Client: The site I'm looking at has a histidine on a helix, with valine and alanine close by. The target is a putative gamma-glutamylcyclotransferase from Pseudomonadota, possibly just one domain, and the binder is a nanobody.

Target: MSTYSVFTYGTLQVPVVMHAVTGKELKPVAATLVGYQCFKFREKTFPGIIKNSTCTIDGMLYRNIDQQTLERIDQFEDVAYERCMLDVQVGDKTEQAFVYVTRDEYRKWLSDEEWDLVEFEREHLEKYLKRIAGL

Starting nanobody: QVQLQESGGGLVQAGGSLRLSCAASGTLDLVIFRGWYRQAPGKEREFVATIFTVGYLLYADSVKGRFTISRDNAKNTVYLQMNSLKPEDTAVYYCAVLRWEGGLVKYWGQGTQVTVSS

Predicted structure:
């Protein structure tokens, strides 16, 4: 069976969000993505990333993702993103992972404000969970 | 395939306390959360409190500080401790389970009446 790795830089870094999206209690490791910058979408609480050779993004790497789980994540990420295979850094090592990158036609919807996980967890997580879990 | 049985409802004076229980049976793998909703006469069913399997807790604003959700996994039971009860808390309280079955499916109990008199 094929398994995959997925690097997340947004809301899927939060364990309860990933569990609600996939039905699985997945355990990630810390990772970074070089050459990208992370921004909020305008009037939204979730982010998108675009290439920027001077930037690095902190995130989480989920390994051993089966095909069904990957398809569920694809459905959750929806139309604004393209799934790309990119190199991510885990400590001193490089691993390939799928990363959801903002499609060119959606770049105009990104703000110039960087997305912040701590702010998301503090200010938006509760309402976000209510929406995605159908509360 | 998930069966839920509420207990602990009743009549209580304003300012009083009640503890609701919800025992679950059936297929309990892949549960995302367990929680409580309520429905007052003439109103839509509304969210009260949940505990996610990963431990995250949510409460409706109207009950924060007064209600506490907890669980006993060995008994497959969740509890709702309701303190400082008000007449507006009068409702049928329903236990709910959200389970992942290729999508999210919600299961309900039959409900237990809570009546808060002034």
């Amino acid at each position: 069976m094929s398994t995959y790795s997925v690097f997340t830089y947004g809301t899927l870094q939060v364990p309860v969000v990933m569990h609600a999206v996939t039905g699985k209690e997945l355990k990630p490791v810390a990772a970074t993505l070089v050459g990208y910058q992370c921004f909020k979408f305008r009037e939204k609480t979730f982010p998108g990333i675009i290439k920027n050779s001077t930037c690095t993004i902190d995130g989480m790497l989920y390994r051993n993702i089966d095909q069904q789980t990957l398809e569920r994540i694809d459905q959750f990420e929806d139309v604004a993103y393209e799934r790309c295979m990119l190199d991510v850094q885990v400590g001193d090592k490089t691993e390939q992972a799928f990363v959801y990158v903002t499609r060119d036609e959606y770049r105009k919807w990104l703000s110039d404000e960087e997305w912040d996980l701590v702010e998301f967890e503090r200010e938006h997580l509760e309402k976000y969970l209510k929406r995605i879990a159908g509360l | 395939q998930v069966q839920l049985q509420e207990s602990g409802g009743g009549l209580v004076q304003a300012g009083g306390s009640l503890r609701l229980s919800c025992a679950a049976s059936g297929t309990l793998d892949l549960v995302i959360f367990r929680g409580w909703y309520r429905q007052a006469p003439g109103k839509e069913r509304e969210f009260v409190a949940t505990i996610f399997t990963v431990g995250y807790l949510l409460y409706a604003d109207s009950v924060k500080g007064r209600f506490t959700i907890s669980r006993d996994n060995a008994k497959n039971t969740v509890y709702l401790q309701m303190n400082s009860l008000k007449p507006e808390d009068t409702a049928v309280y329903y236990c709910a389970v959200l389970r992942w079955e290729g999508g999210l499916v919600k299961y309900w109990g039959q409900g237990t009446q809570v009546t808060v008199s002034s």

Consultant: That is the target's His19, numbering each chain sequentially rather than by an antibody scheme. All structures and binding changes here are computed predictions, unconfirmed by measurement. We compare each mutant with the incumbent, the best design so far.

Client: Is the V54T mutant going to bind the target worse?

Consultant: Yes, the prediction is far worse. Val54, in the binder's CDR2, rests against the target's Val16, His19 and Glu25, whereas the mutant has no reliable pose. Threonine trades a methyl for a hydroxyl, which may be costly to bury here.

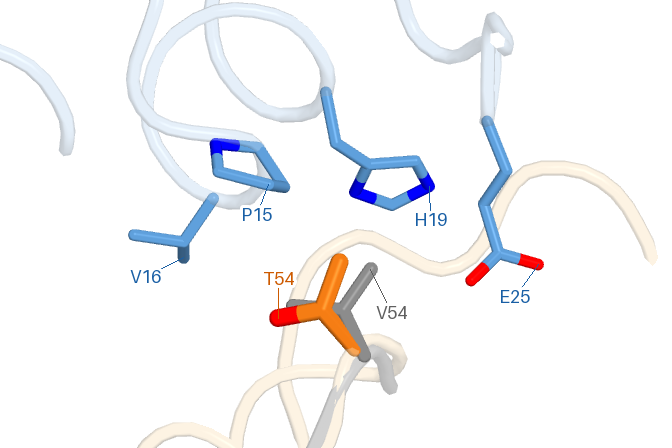
V54T beside target Pro15, Val16, His19 and Glu25, with the old side chain gray, the new one orange and target residues blue. Only one of the repeated predictions is pictured each time, with dashes for its possible hydrogen bonds; the text counts only contacts that most of the models share.

Client: Could L30E boost affinity for the target?

Consultant: Yes, a large boost is predicted. Leu30 in CDR1 only grazes the target's Gly23, while glutamate forms salt bridges with its Lys24 and Arg72. An underused hydrophobic side chain becomes a partner for positive charges, which probably explains the gain. This mutant becomes the incumbent.

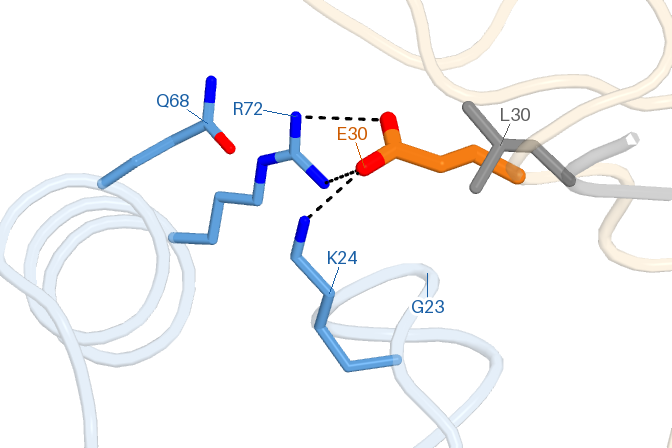
L30E with target Gly23, Lys24, Gln68 and Arg72.

Client: Any binding penalty from I32D?

Consultant: Yes, a heavy predicted penalty. Ile32 in CDR1 lies against the target's His19 and Ala20, and with aspartate no trustworthy pose emerges. A carboxylate there would presumably give up water without finding adequate compensation.

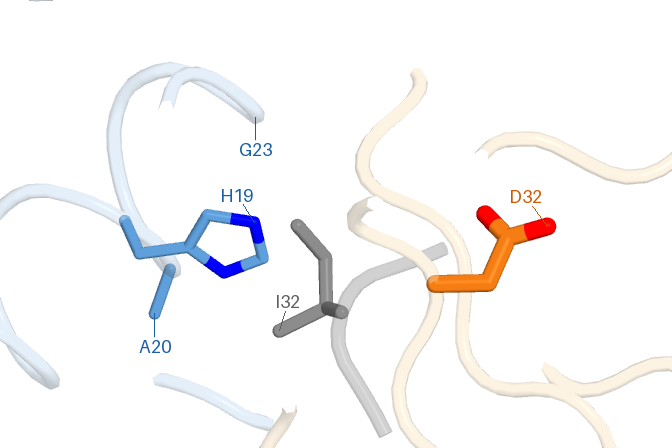
I32D, laid onto the earlier design's pose, with target His19, Ala20 and Gly23.

Client: Is I32H going to bind worse?

Consultant: Yes, far worse in the model. Again the placement is too uncertain to say what replaces isoleucine's contacts with target His19 and Ala20. With both aspartate and a polar ring faring badly, I infer that this spot prefers aliphatic side chains. Ile32 stays.

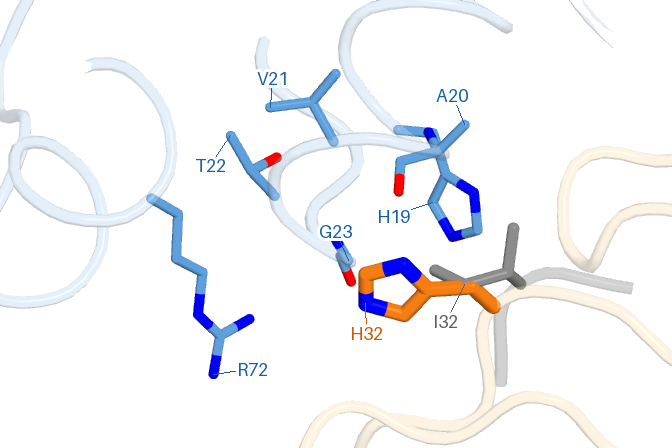
I32H with target His19, Ala20, Val21, Thr22, Gly23 and Arg72.

Client: Could F52L strengthen binding?

Consultant: No, it is expected to weaken it. Phe52 in CDR2 spans the target's Val16, Ala133 and Leu135; leucine merely brushes Val16, His19 and Ala20. Other contacts shift too: binder Tyr37 gains target Leu135, for instance, but binder Glu30 loses its bridge to Lys24. Leucine seems too small to fill the ring's space.

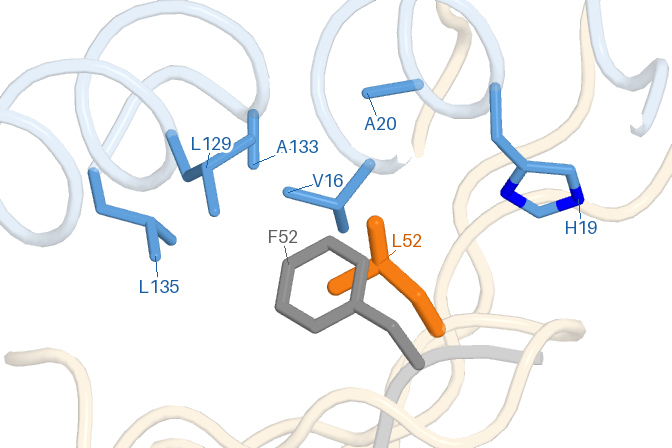
F52L with target Val16, His19, Ala20, Leu129, Ala133 and Leu135.

Client: Any penalty from V54L?

Consultant: None; the prediction is a bonus. Leucine keeps valine's contacts with target His19 and Glu25 and exchanges Val16 for Pro15. The longer hydrocarbon may fit this patch better, even though the binder's Trp100 and Lys106 lose hydrogen bonds to the backbone of target Val21 and Gly134, respectively. Leu54 joins Glu30 in the incumbent.

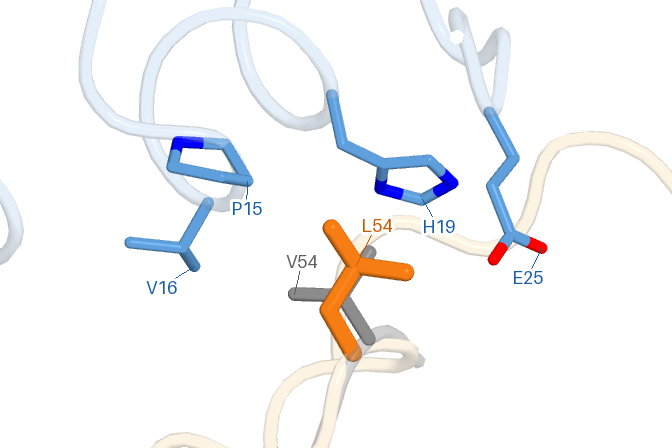
V54L with target Pro15, Val16, His19 and Glu25.

Client: Is the L58I mutant going to bind worse?

Consultant: No, it is predicted to bind better. Leu58 in CDR2 meets the target's Glu126, and isoleucine meets Lys130 as well, although binder Thr50 loses its packing with target Leu135. Charged side chains have hydrocarbon stems, and isoleucine's branching may nestle against them more closely. Ile58 is carried forward.

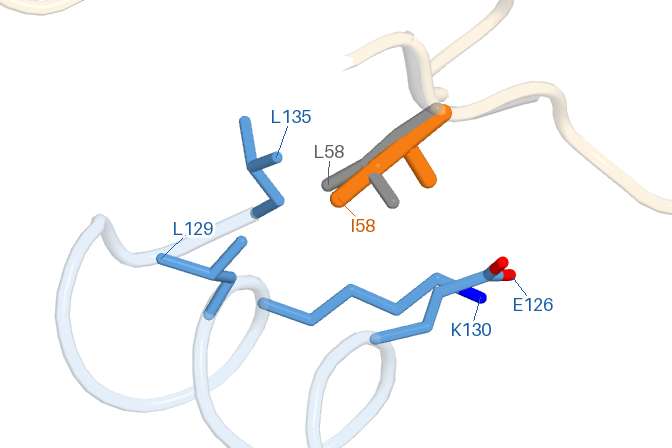
L58I with target Glu126, Leu129, Lys130 and Leu135.

Client: Could E30Y raise affinity?

Consultant: No, the model has it falling. Tyrosine lies against the target's Gly23 and Lys24 but cannot make glutamate's salt bridges to Lys24 and Arg72. Binder Tyr56 also loses target Val16, and binder Trp100 loses a hydrogen bond to Ala20's backbone. Aromatic surface appears a poor exchange for charge here.

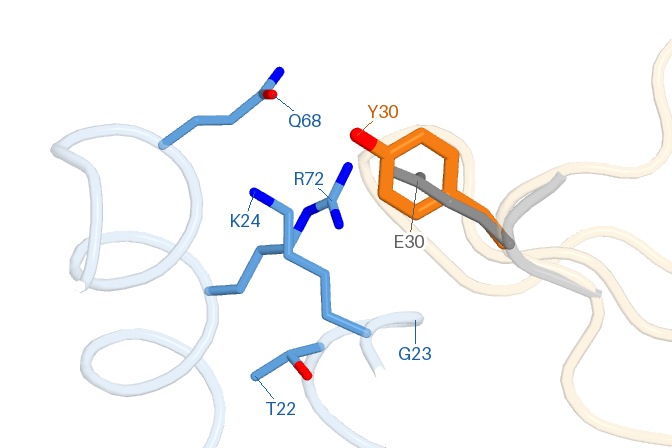
E30Y with target Thr22, Gly23, Lys24, Gln68 and Arg72.

Client: Any binding cost to E30N?

Consultant: Yes, a cost is predicted. Asparagine, shorter and neutral, forfeits the bridges to target Lys24 and Arg72 and hardly reaches Gly23. Polarity alone seems insufficient. Glutamate outperforms leucine, tyrosine and asparagine in these predictions, so the incumbent keeps it.

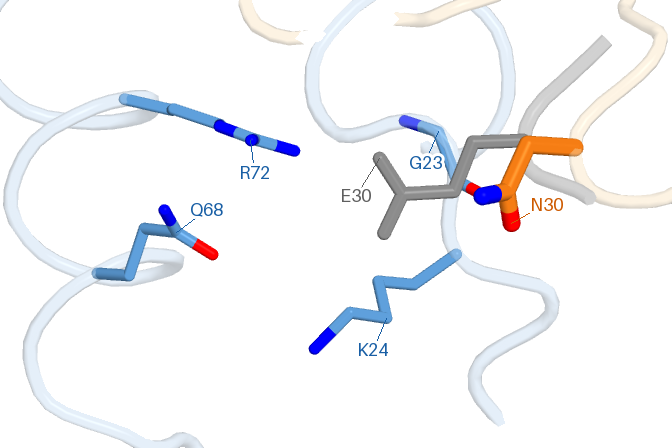
E30N with target Gly23, Lys24, Gln68 and Arg72.

Client: Is L54R going to bind worse?

Consultant: Yes, worse by prediction. Leucine sits against the target's Pro15, His19 and Glu25. Arginine touches Pro15, Val16 and His19 and even forms a salt bridge with Glu25. The contacts alone don't explain the decline; perhaps stripping water from the charge costs more than the bridge repays.

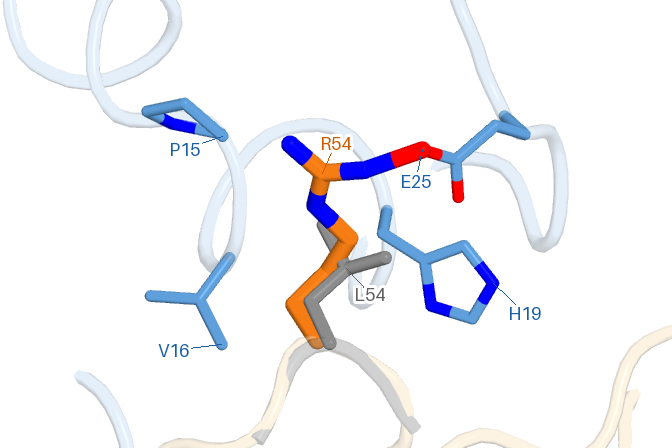
L54R with target Pro15, Val16, His19 and Glu25.

Client: Could the opposite charge, L54E, boost binding?

Consultant: No, computed binding drops. Glutamate also touches target Pro15, Val16 and His19, but puts a negative charge near Glu25, where leucine simply packed. Repulsion may contribute, though the threonine and arginine results suggest a broader preference for nonpolar side chains. Leu54 remains.

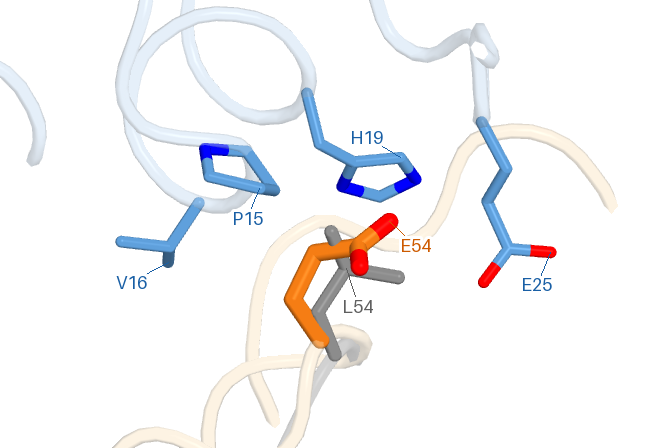
L54E with target Pro15, Val16, His19 and Glu25.

Client: Any penalty from T50M?

Consultant: None is predicted, and no bonus either. Thr50 in CDR2 scarcely reaches the target's Leu135, while methionine lies against both Ala133 and Leu135, and binder Tyr37 gains Leu135 too. However, binder Ile32, Phe33 and Phe52 lose target His19, Leu135 and Ala133, respectively. The packing looks redistributed rather than improved, and the incumbent stands.

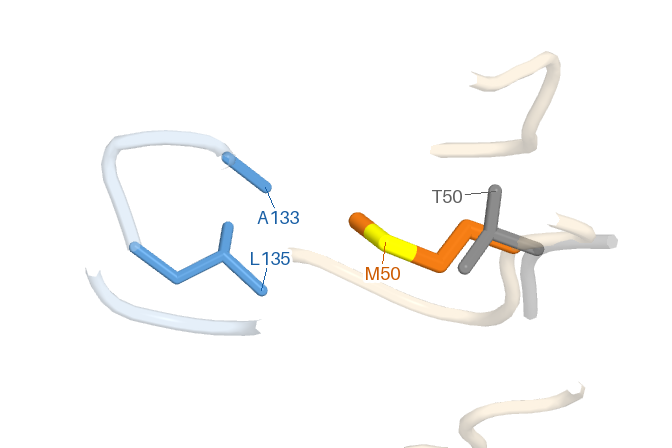
T50M with target Ala133 and Leu135.

Client: Is the T53F mutant going to bind worse?

Consultant: No, about equally in the model. Threonine and phenylalanine at this CDR2 position both lean on the target's His19, so the ring finds no new partner. Elsewhere, binder Thr50 regains target Leu135, while binder Trp100 loses its hydrogen bond to Ala20. Thr53 stays.

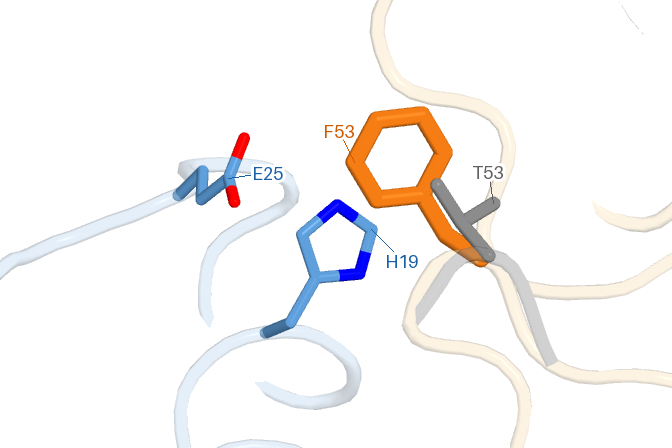
T53F with target His19 and Glu25.

Client: Could Y56L improve affinity?

Consultant: No, a steep drop is predicted. Tyr56 in CDR2 links the target's Val16 with Leu125, Glu126 and Leu129, and leucine retains only Val16. The binder's Ile58 picks up target Leu129 and Leu135, apparently without making up the loss. Being hydrophobic seems inadequate without the reach to span these helices.

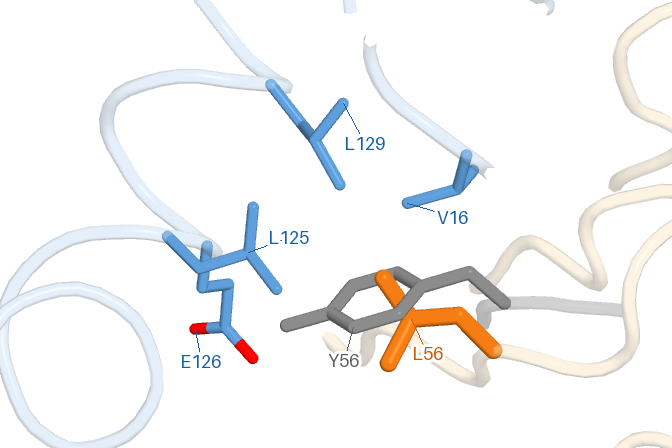
Y56L with target Val16, Leu125, Glu126 and Leu129.

Client: Any penalty from Y56R?

Consultant: Yes, a predicted penalty, though milder than leucine's. Arginine keeps tyrosine's contacts with target Val16, Leu125 and Leu129, but loses Glu126 and forms no salt bridge to it. Its length probably preserves some packing, while a flat, neutral ring suits this largely hydrophobic surface better. Tyr56 is retained.

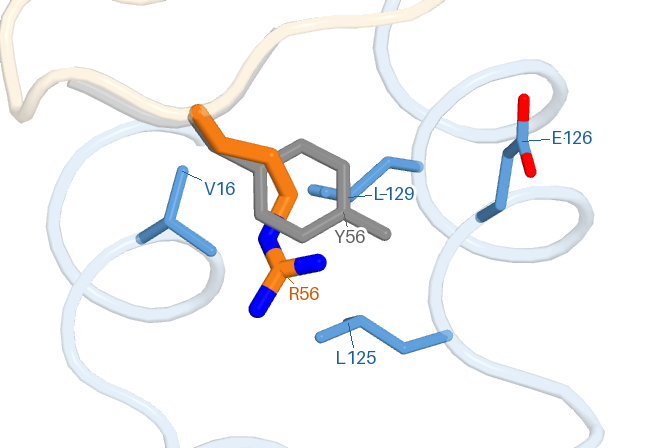
Y56R with target Val16, Leu125, Glu126 and Leu129.

Client: Is W100Q going to bind worse?

Consultant: No, predicted binding is about the same. Like Trp100 in CDR3, glutamine hydrogen-bonds to the backbone of target Ala20 and Val21 and contacts Val21, Gly23 and Arg72. Only Thr22 is lost, which suggests the large ring is dispensable. With no gain, though, the incumbent keeps tryptophan.

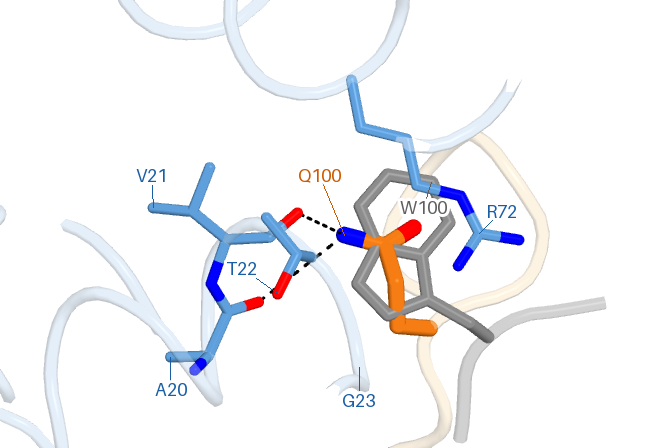
W100Q with target Ala20, Val21, Thr22, Gly23 and Arg72.

Client: Could I32V boost binding?

Consultant: No, it is expected to stay level. Valine gives up isoleucine's contact with target His19 but holds Ala20. Beside the aspartate and histidine results, this suggests that aliphatic character matters more here than exact length. The substitution is not adopted.

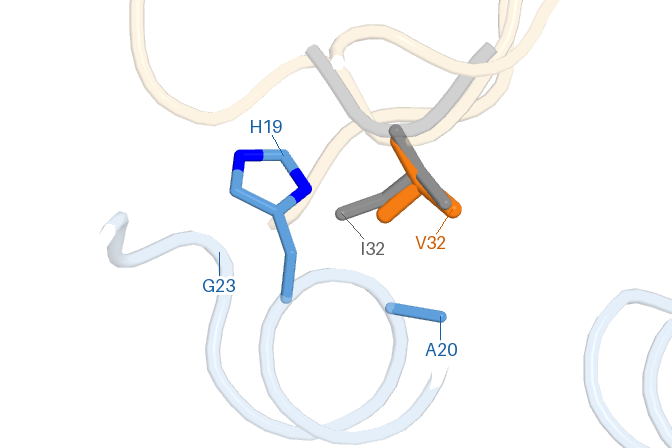
I32V with target His19, Ala20 and Gly23.

Client: Which design comes out best overall?

Consultant: The L30E/V54L/L58I mutant. It is predicted to bind far better than the starting nanobody, with a confidently modelled interface.

Final nanobody: QVQLQESGGGLVQAGGSLRLSCAASGTLDEVIFRGWYRQAPGKEREFVATIFTLGYLIYADSVKGRFTISRDNAKNTVYLQMNSLKPEDTAVYYCAVLRWEGGLVKYWGQGTQVTVSS

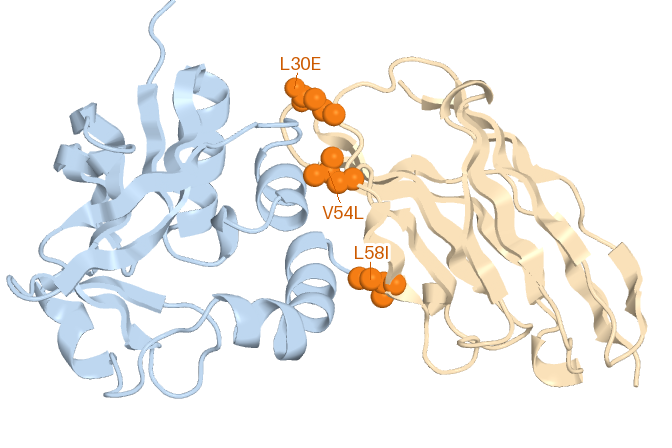
The whole final complex, with the target pale blue, the binder pale orange and side chains that differ from the start as orange spheres.

Client: So what does this target want from a binder?

Consultant: The predictions favor a hydrophobic center with charge pairing at its edge. Binder position 30 does best with glutamate, facing target Lys24 and Arg72. Around target His19 and Ala20, position 32 favors isoleucine or valine, and position 54 favors leucine, reaching Pro15. Positions 52 and 56 favor phenylalanine and tyrosine, linking target Val16 to the stretch from Leu125 to Leu135. Position 58 prefers isoleucine against target Glu126 and Lys130.

At binder position 100, tryptophan and glutamine both supply hydrogen bonds to the target backbone. Binder Phe33, Phe47 and Leu98 add packing around target Ala133 and Leu135, and binder Lys64 pairs with target Glu126, though these positions are untested.

The predictions argue against polar or charged side chains at binder positions 32 and 54, replacing the rings at 52 and 56, or neutralizing 30. Extra bulk at 50 or 53 brings no expected gain, and a modelled salt bridge is not enough reason to put a charge into a hydrophobic patch.